The surface this nanobody covers is made largely of loops, with some helix and a little strand, and it mixes hydrophobic side chains with acidic ones. It belongs to a glutaredoxin domain-containing protein from the TACK group of archaea. All structures here are modeled, so read every effect on binding as a prediction rather than a measurement.

Target sequence: MVTKVKLYVSPQCPRCEVLKKALNEMGVKYDVLDISESDVMADLVMKDIFLTETPALELGNRFFYAEDLFNGDKLLIDKLREILKSKEEG

Starting nanobody: QLQLVESGGGLVQAGGSLRLSCTASGSIDGMGWFRQGPGKEREFVASLSKSGGSTYYVDSVKGRFTISRDNAKNTLYLQMNSLKSEDTAVYYCAAAVRRGGLSTVHWGKGTRVTVSS

A model of the two together, with the target as the first chain:
């Protein structure tokens, strides 16, 4: 079973680019969704989700926010690997 | 148990200004405003991160609306200038709350803004 990975971004987002690069290097397939587009935020609120920062990851029914994934500008790579490992097992 | 109390809606002429307020009863991670016009789905308007360092606006309100927060009062504001008839909607305060690994969005009851031409 393959869990869909969605990456939520905004324009002019350096941390978004860091996360994209990491996911690409890990061979993870993901869709990119820009929160500045009206349809993206509309879909999120239907799920009872309101993003006030980017990036964020959606893995199945779980969300991981910028403060979960980064310490300042530094990606928490070990945490990202743990998150993606649980995606495969679930 | 989290309560969001909105105020400041009303009837205003096009070109006018209005300030909406939303006071939260407890701890929140981020806040913002959504609106729902007649016959339309609820749409995002503006948001402010917990730290206040990130703000986002839908394109149709950029340069006219300003979101801000008074942390001492735990109150979110939306200053709406140069109002247009298409801004007519019920405006909802929204707050993101994360507790124990769960994330939820809390909504106010809404405040009506009517912009007359």
């Amino acid at each position: 079973m393959v869990t869909k990975v969605k990456l939520y971004v905004s324009p002019q987002c350096p941390r978004c680019e860091v996360l994209k690069k990491a996911l690409n290097e890990m061979g993870v397939k993901y869709d990119v969704l820009d929160i500045s587009e009206s349809d993206v935020m509309a879909d999120l609120v239907m799920k009872d989700i309101f993003l006030t920062e980017t990036p964020a990851l959606e893995l199945g029914n779980r969300f991981f926010y910028a403060e979960d994934l980064f310490n300042g500008d530094k990606l928490l790579i070990d945490k990202l690997r743990e998150i993606l490992k649980s995606k495969e097992e679930g | 148990q989290l309560q969001l109390v909105e105020s400041g809606g009303g009837l205003v002429q096009a070109g006018g200004s209005l300030r909406l307020s939303c006071t939260a009863s407890g701890s929140i991670d981020g806040m913002g405003w959504f609106r729902q016009g007649p016959g339309k789905e609820r749409e995002f308007v503006a948001s402010l991160s917990k730290s206040g360092g990130s703000t986002y606006y839908v394109d149709s309100v950029k340069g006219r609306f300003t979101i801000s927060r008074d942390n001492a009062k735990n109150t979110l504001y939306l200053q709406m200038n140069s109002l247009k008839s298409e801004d007519t909607a019920v405006y909802y305060c929204a707050a993101a709350v994360r507790r124990g690994g769960l994330s939820t969005v809390h909504w106010g009851k809404g405040t009506r803004v009517t912009v007359s031409s």

Numbering runs sequentially along each chain, not by an antibody scheme. At the outset, the binder's Phe34, Phe44, Ser47, Ala94 and Val105 gather around target Phe50, while binder Arg98 pairs with target Glu67 and Asp68. Each candidate makes one or two swaps in the working design, meaning the best binder so far.

Is the candidate with glutamine in place of Ser47 and asparagine in place of Ser49 a stronger binder than the starting design? No, it is predicted to be weaker. Binder Ser47 rests against target Phe50, and binder Ser49 against target Glu53. The larger amides may crowd these spots, but the candidate has no reliable bound model, and neither swap can be blamed alone.

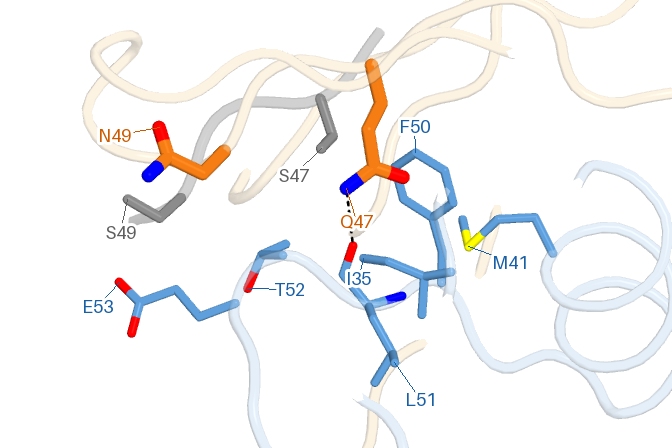
Glutamine and asparagine in place of Ser47 and Ser49 near target Phe50 and Glu53, with old side chains gray, new ones orange and target residues blue. In every panel, a dashed line is a polar contact in that particular model; the description keeps to bonds found in a majority of the models.

How does isoleucine in place of Leu48 rate as a change to binding? Most likely neutral, by prediction. The leucine only grazes target Thr52, and isoleucine does the same. Trading similar hydrophobic side chains with so little contact plausibly changes little, and the working design keeps its leucine.

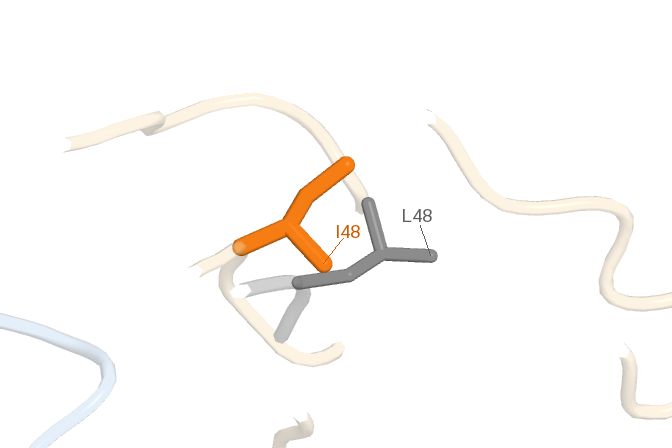
Isoleucine in place of Leu48, with no target residue near enough to draw.

With phenylalanine in place of Arg98, does the nanobody bind more or less avidly? Less avidly, the modeling suggests. The arginine lies against target Tyr65 and Glu67 and forms salt bridges with Glu67 and Asp68. Where the ring would sit is uncertain, but an uncharged side chain cannot make those bridges, which probably accounts for the loss.

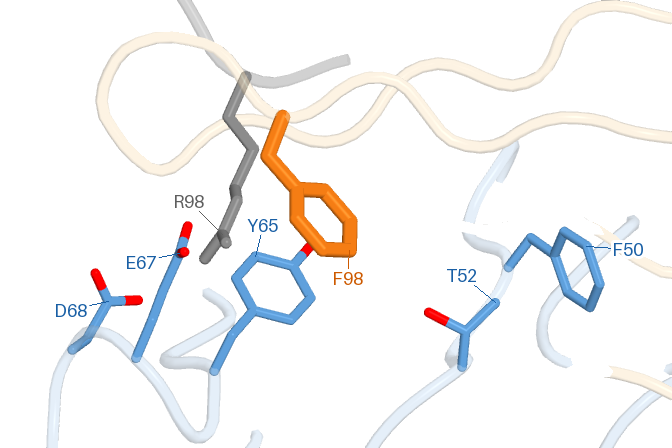
Phenylalanine in place of Arg98, near target Tyr65, Glu67 and Asp68.

Do alanine in place of Gly30 and leucine in place of Ser103 improve binding? No, a large regression is predicted. Binder Gly30 just brushes target Thr52, while binder Ser103 leans on target Tyr65. Replacing glycine restricts the backbone and replacing serine removes a hydroxyl; either could matter, but there is no dependable structure to decide between them.

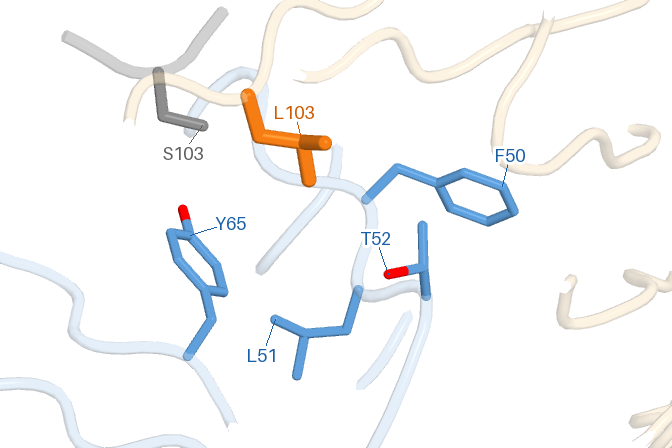
Leucine in place of Ser103, near target Phe50, Thr52 and Tyr65.

Does tryptophan in place of Ser103, on its own, make a stronger binder than the working design? No, a weaker one is expected. The serine's neighbor, target Tyr65, might seem a natural partner for another ring, yet the tryptophan cannot be placed with confidence. Its broad double ring may fit poorly, though the contacts do not establish this.

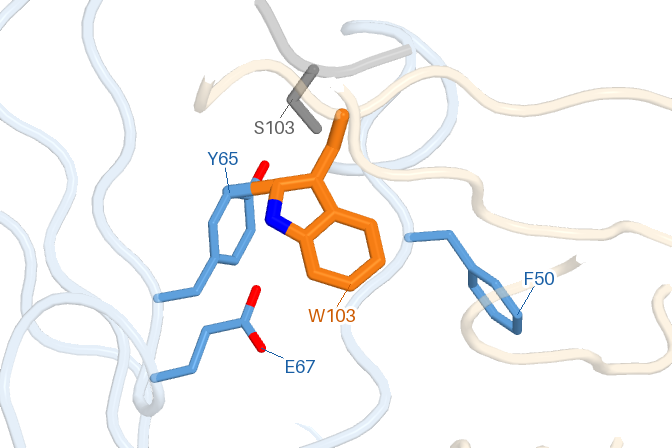
Tryptophan in place of Ser103, near target Phe50, Tyr65 and Glu67.

How would you rate glutamate in place of Met31 together with glycine in place of Ala94? Most likely very harmful, according to the prediction. Binder Met31 has only glancing contact with target Phe50 and Thr52, whereas binder Ala94 sits against the Phe50 ring. No trustworthy arrangement emerges, but adding a charge near that ring while removing a methyl group could spoil its hydrophobic surroundings.

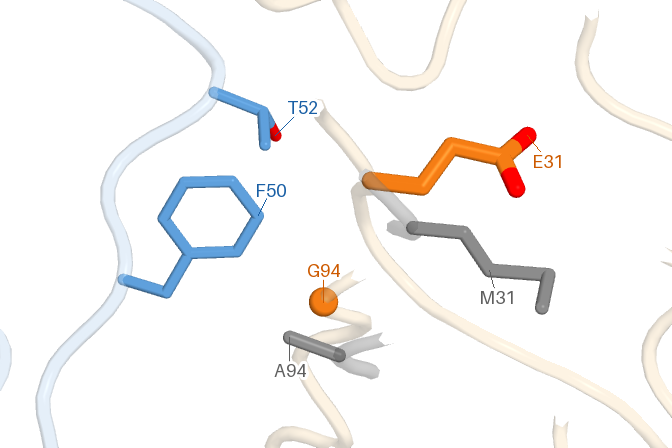
Glutamate and glycine in place of Met31 and Ala94, near target Phe50 and Thr52.

With leucine in place of Gly32 and threonine in place of Ser49, is binding more or less avid? Far less avid, it seems from the modeling. Binder Gly32 lies at the fringe of target Phe50, and binder Ser49 meets target Glu53. Both swaps add bulk where room may be short, although the new contacts are too uncertain to confirm a clash.

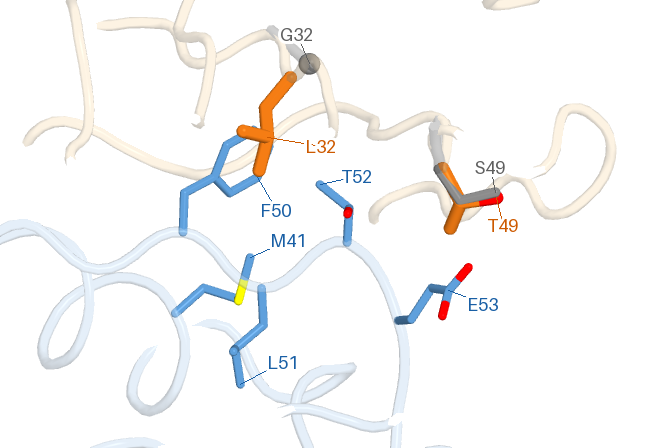
Leucine and threonine in place of Gly32 and Ser49, overlaid on the working design's pose near target Phe50 and Glu53.

Is histidine in place of Tyr56, combined with phenylalanine in place of Arg98, an improvement? No, it is a computed regression, with no clear binding geometry. Binder Tyr56 normally contacts target Ser10 and Thr52, and binder Arg98 bridges to target Glu67 and Asp68. Since the phenylalanine swap is unfavorable alone, this result says little about histidine.

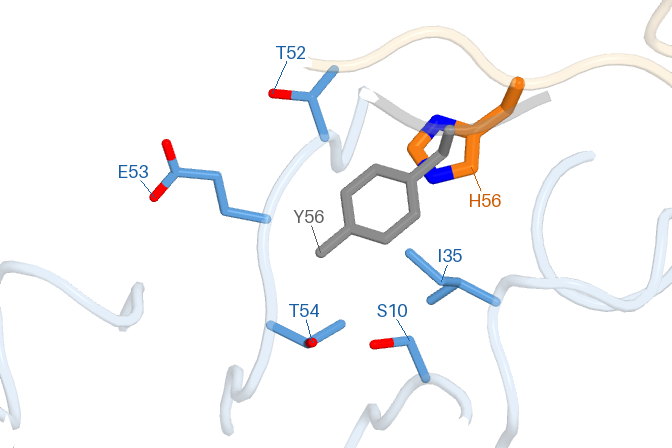
Histidine in place of Tyr56, near target Ser10, Ile35 and Thr52.

Is a candidate with leucine in place of Gly32 and lysine in place of Val105 the stronger binder? No, it is modeled as weaker. Binder Val105 nestles against target Asp48, Ile49 and Phe50, and binder Gly32 skims that same phenylalanine. Lysine could in principle pair with the aspartate, but no credible structure shows this. Lost valine packing and crowding by leucine are both possible causes.

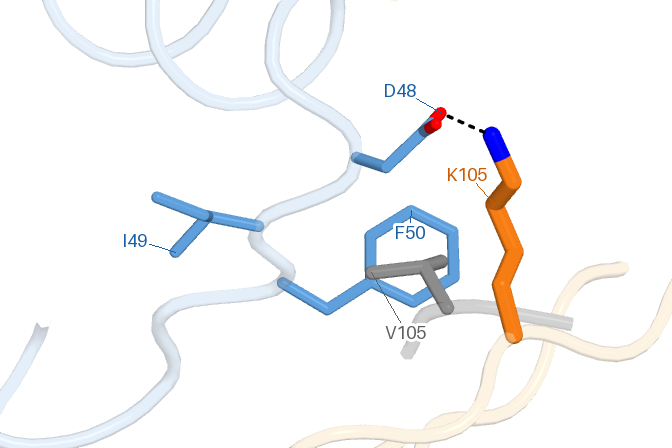
Lysine in place of Val105, near target Asp48, Ile49 and Phe50.

What rating suits lysine in place of Ser51 along with lysine in place of Val105? Harmful to predicted binding, most likely. Binder Ser51 hardly reaches target Glu53, so both lysines are introduced near acidic groups, though their placement is unresolved. Nearby opposite charges do not guarantee salt bridges, and the valine's compact fit may be worth more.

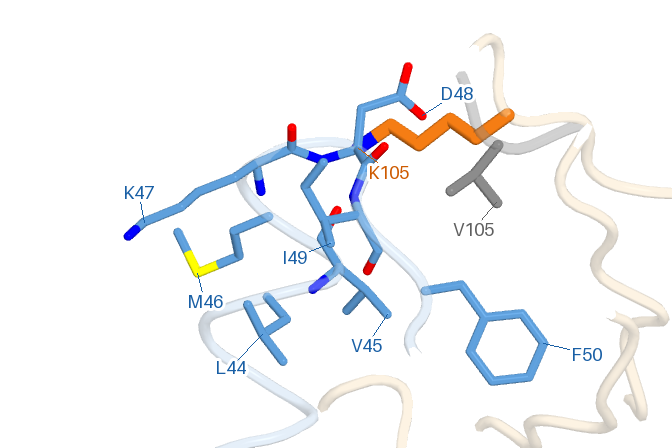
Lysine in place of Val105, overlaid on the working design's pose near target Val45, Asp48, Ile49 and Phe50.

Does the nanobody hold on more or less avidly with histidine in place of Ser51 and asparagine in place of Val105? Much less avidly, the prediction suggests. The serine has little contact to lose, so suspicion falls on putting a polar amide where valine meets target Ile49 and Phe50. With paired swaps and no firm bound model, that remains an inference.

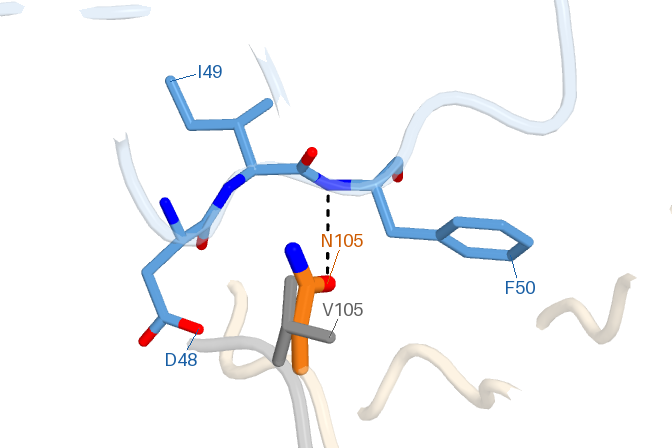
Asparagine in place of Val105, near target Asp48, Ile49 and Phe50.

Does threonine in place of Tyr56 represent an improvement in binding? Yes, a predicted improvement. Where tyrosine lies against target Ser10 and Thr52, threonine meets target Ile35 and Ser36. Elsewhere, binder Phe34 gains contact with target Met41, binder Ser103 hydrogen-bonds to the backbone of target Asp48, and binder Thr104 settles against that aspartate. The smaller side chain may let the whole nanobody seat itself better. This candidate becomes the working design.

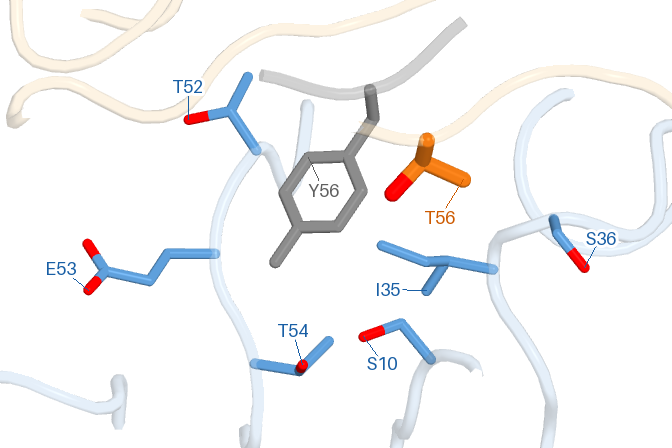
Threonine in place of Tyr56, near target Ser10, Ile35, Ser36 and Thr52.

Do methionine in place of Ser47 and asparagine in place of Thr56 give a stronger binder than this new working design? No, a far weaker one is predicted. Binder Ser47 now fits against target Phe50 and Thr52, where methionine may be too long. Asparagine might also lose threonine's fit against target Ile35 and Ser36, but neither new side chain can be located reliably.

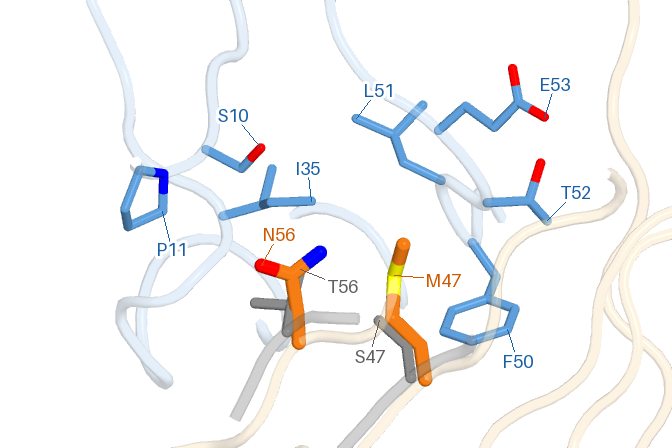
Methionine and asparagine in place of Ser47 and Thr56, near target Ile35, Phe50 and Thr52.

How do tyrosine in place of Ser103 and serine in place of Thr104 rate together? Beneficial, most likely, as modeled. Binder position 103 gives up its hydrogen bond to target Asp48 for a backbone-to-backbone bond with target Phe50 and another backbone hydrogen bond to target Tyr65. The tyrosine also lies against target Tyr65 and Glu67 and hydrogen-bonds to the latter, while binder Ser104 keeps only faint contact with target Asp48.

Nearby, binder Leu102 reaches target Phe63, and binder Val105 now bonds backbone to backbone with target Asp48. Packing is lost between binder Phe44 and target Phe50, and between binder Val105 and target Ile49. Closer pairing of the two backbones plausibly outweighs those losses, and both swaps are carried forward.

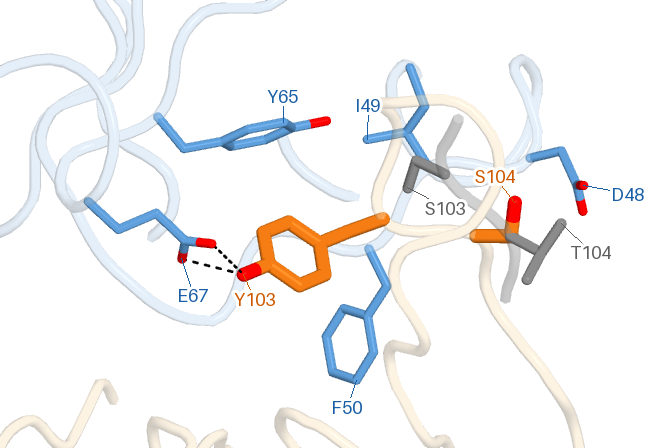
Tyrosine and serine in place of Ser103 and Thr104, near target Asp48, Phe50, Tyr65 and Glu67.

With phenylalanine in place of Leu102 and tyrosine in place of Val105, is the target bound more or less avidly? Far less avidly, it appears from the computation. Binder Leu102 touches target Phe63, and binder Val105 fits against target Asp48 and Phe50. Bulky rings might pry the paired backbones apart, though the candidate yields no convincing complex to inspect.

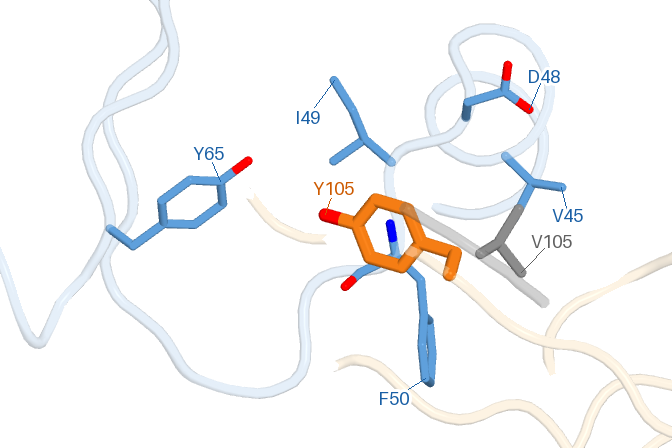
Tyrosine in place of Val105, near target Val45, Asp48, Ile49 and Phe50.

Is aspartate in place of Ala94 an improvement on the working design? No, predicted binding regresses sharply. The alanine's methyl group rests on target Phe50. The aspartate's position is uncertain, but burying a carboxylate against an aromatic face means shedding water with little in return, a likely reason for the decline.

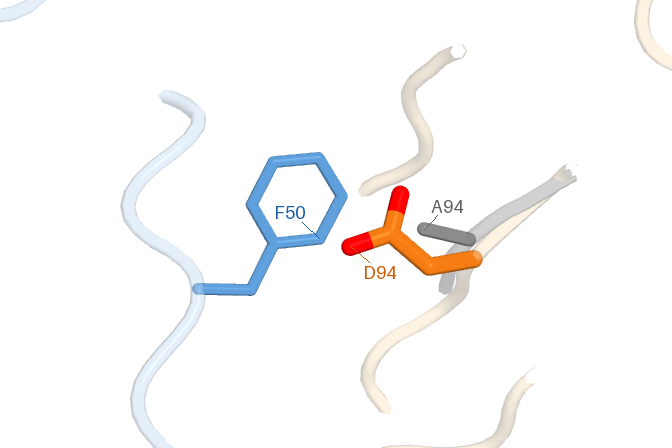
Aspartate in place of Ala94, overlaid on the working design's pose beside target Phe50.

Is the binder stronger with proline in place of Arg98 and glutamate in place of Tyr103? No, it is expected to be far weaker. Proline makes no lasting contact, so the salt bridges to target Glu67 and Asp68 disappear. The glutamate only skirts target Asp48, Ile49, Phe50 and Tyr65, without the tyrosine's hydrogen bonds. Binder Val105 regains target Ile49 but loses its backbone pairing with target Asp48, and binder Leu102 leaves target Phe63. Charge repulsion and a proline-constrained loop may both contribute.

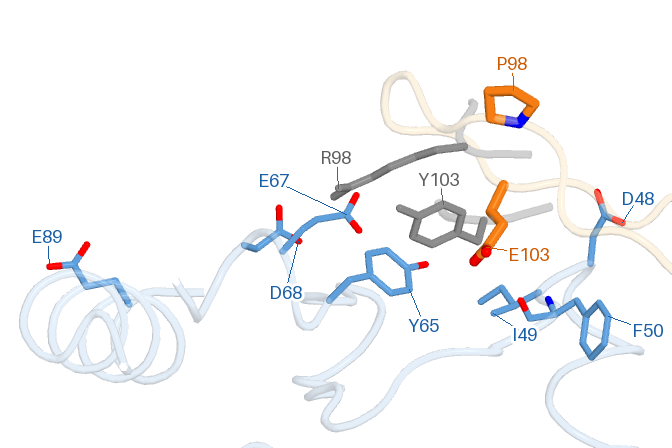
Proline and glutamate in place of Arg98 and Tyr103, near target Phe50, Tyr65, Glu67 and Asp68.

How should lysine in place of Tyr103 plus tyrosine in place of Ser104 be rated? Most likely beneficial for predicted binding. Lysine preserves the backbone hydrogen bonds with target Phe50 and Tyr65, still lies along Tyr65, and forms a salt bridge with target Glu67. Binder Tyr104 presses against target Asp48, which serine scarcely reaches. These gains seem to outweigh binder Asp29 coming close to the like-charged target Glu67, though neither swap can take sole credit. Both are kept.

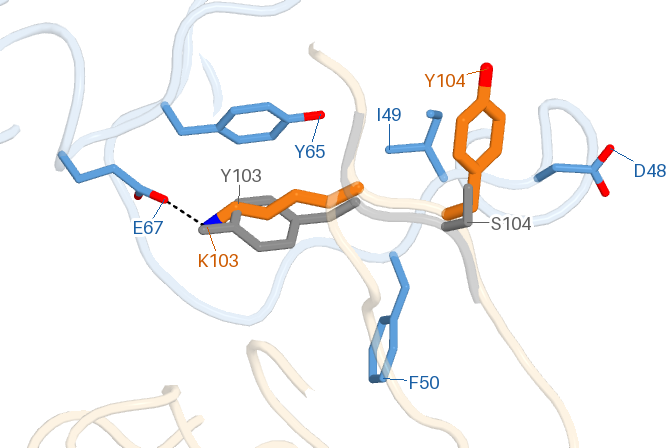
Lysine and tyrosine in place of Tyr103 and Ser104, near target Asp48, Phe50, Tyr65 and Glu67.

The best design overall therefore has threonine in place of Tyr56, lysine in place of Ser103 and tyrosine in place of Thr104. It is predicted to bind far better than the start, and its interface is modeled with moderate confidence.

Final nanobody: QLQLVESGGGLVQAGGSLRLSCTASGSIDGMGWFRQGPGKEREFVASLSKSGGSTTYVDSVKGRFTISRDNAKNTLYLQMNSLKSEDTAVYYCAAAVRRGGLKYVHWGKGTRVTVSS

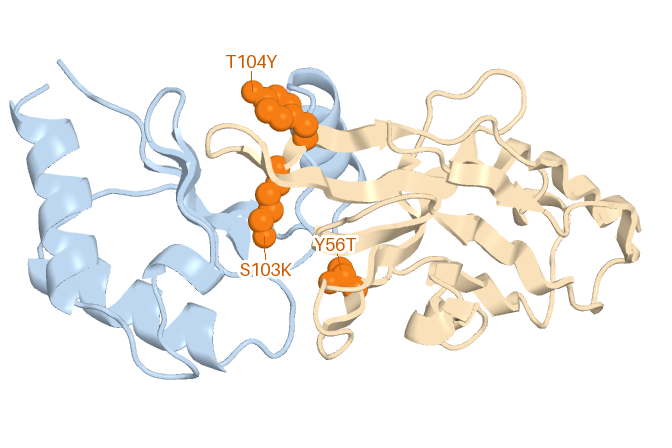
The whole final complex, with the target pale blue, the binder pale orange and side chains that differ from the start as orange spheres.

The predictions favor a snug, uncharged pocket around target Phe50, formed by the binder's aromatic Phe34, small Ser47, Ala94 and Ala96, and compact Val105. Beside it, binder Phe44 and Trp107 cover target Met41 and Val45, and binder Leu102 covers target Ile49 and Phe63. The acidic patch at target Glu67 and Asp68 suits long, positive side chains at binder positions 98 and 103, with the backbone at 103 and 105 paired to the target's loop. Threonine is preferred to tyrosine at binder position 56, and tyrosine serves well at 104 alongside Lys103.

The predictions argue against a negative charge at binder position 94, the loss of Arg98 and tryptophan at 103. Enlarging binder Gly32, Ser47 or Ser49, or replacing Val105 with something polar or bulky, also looks unfavorable, although that evidence comes only from paired swaps.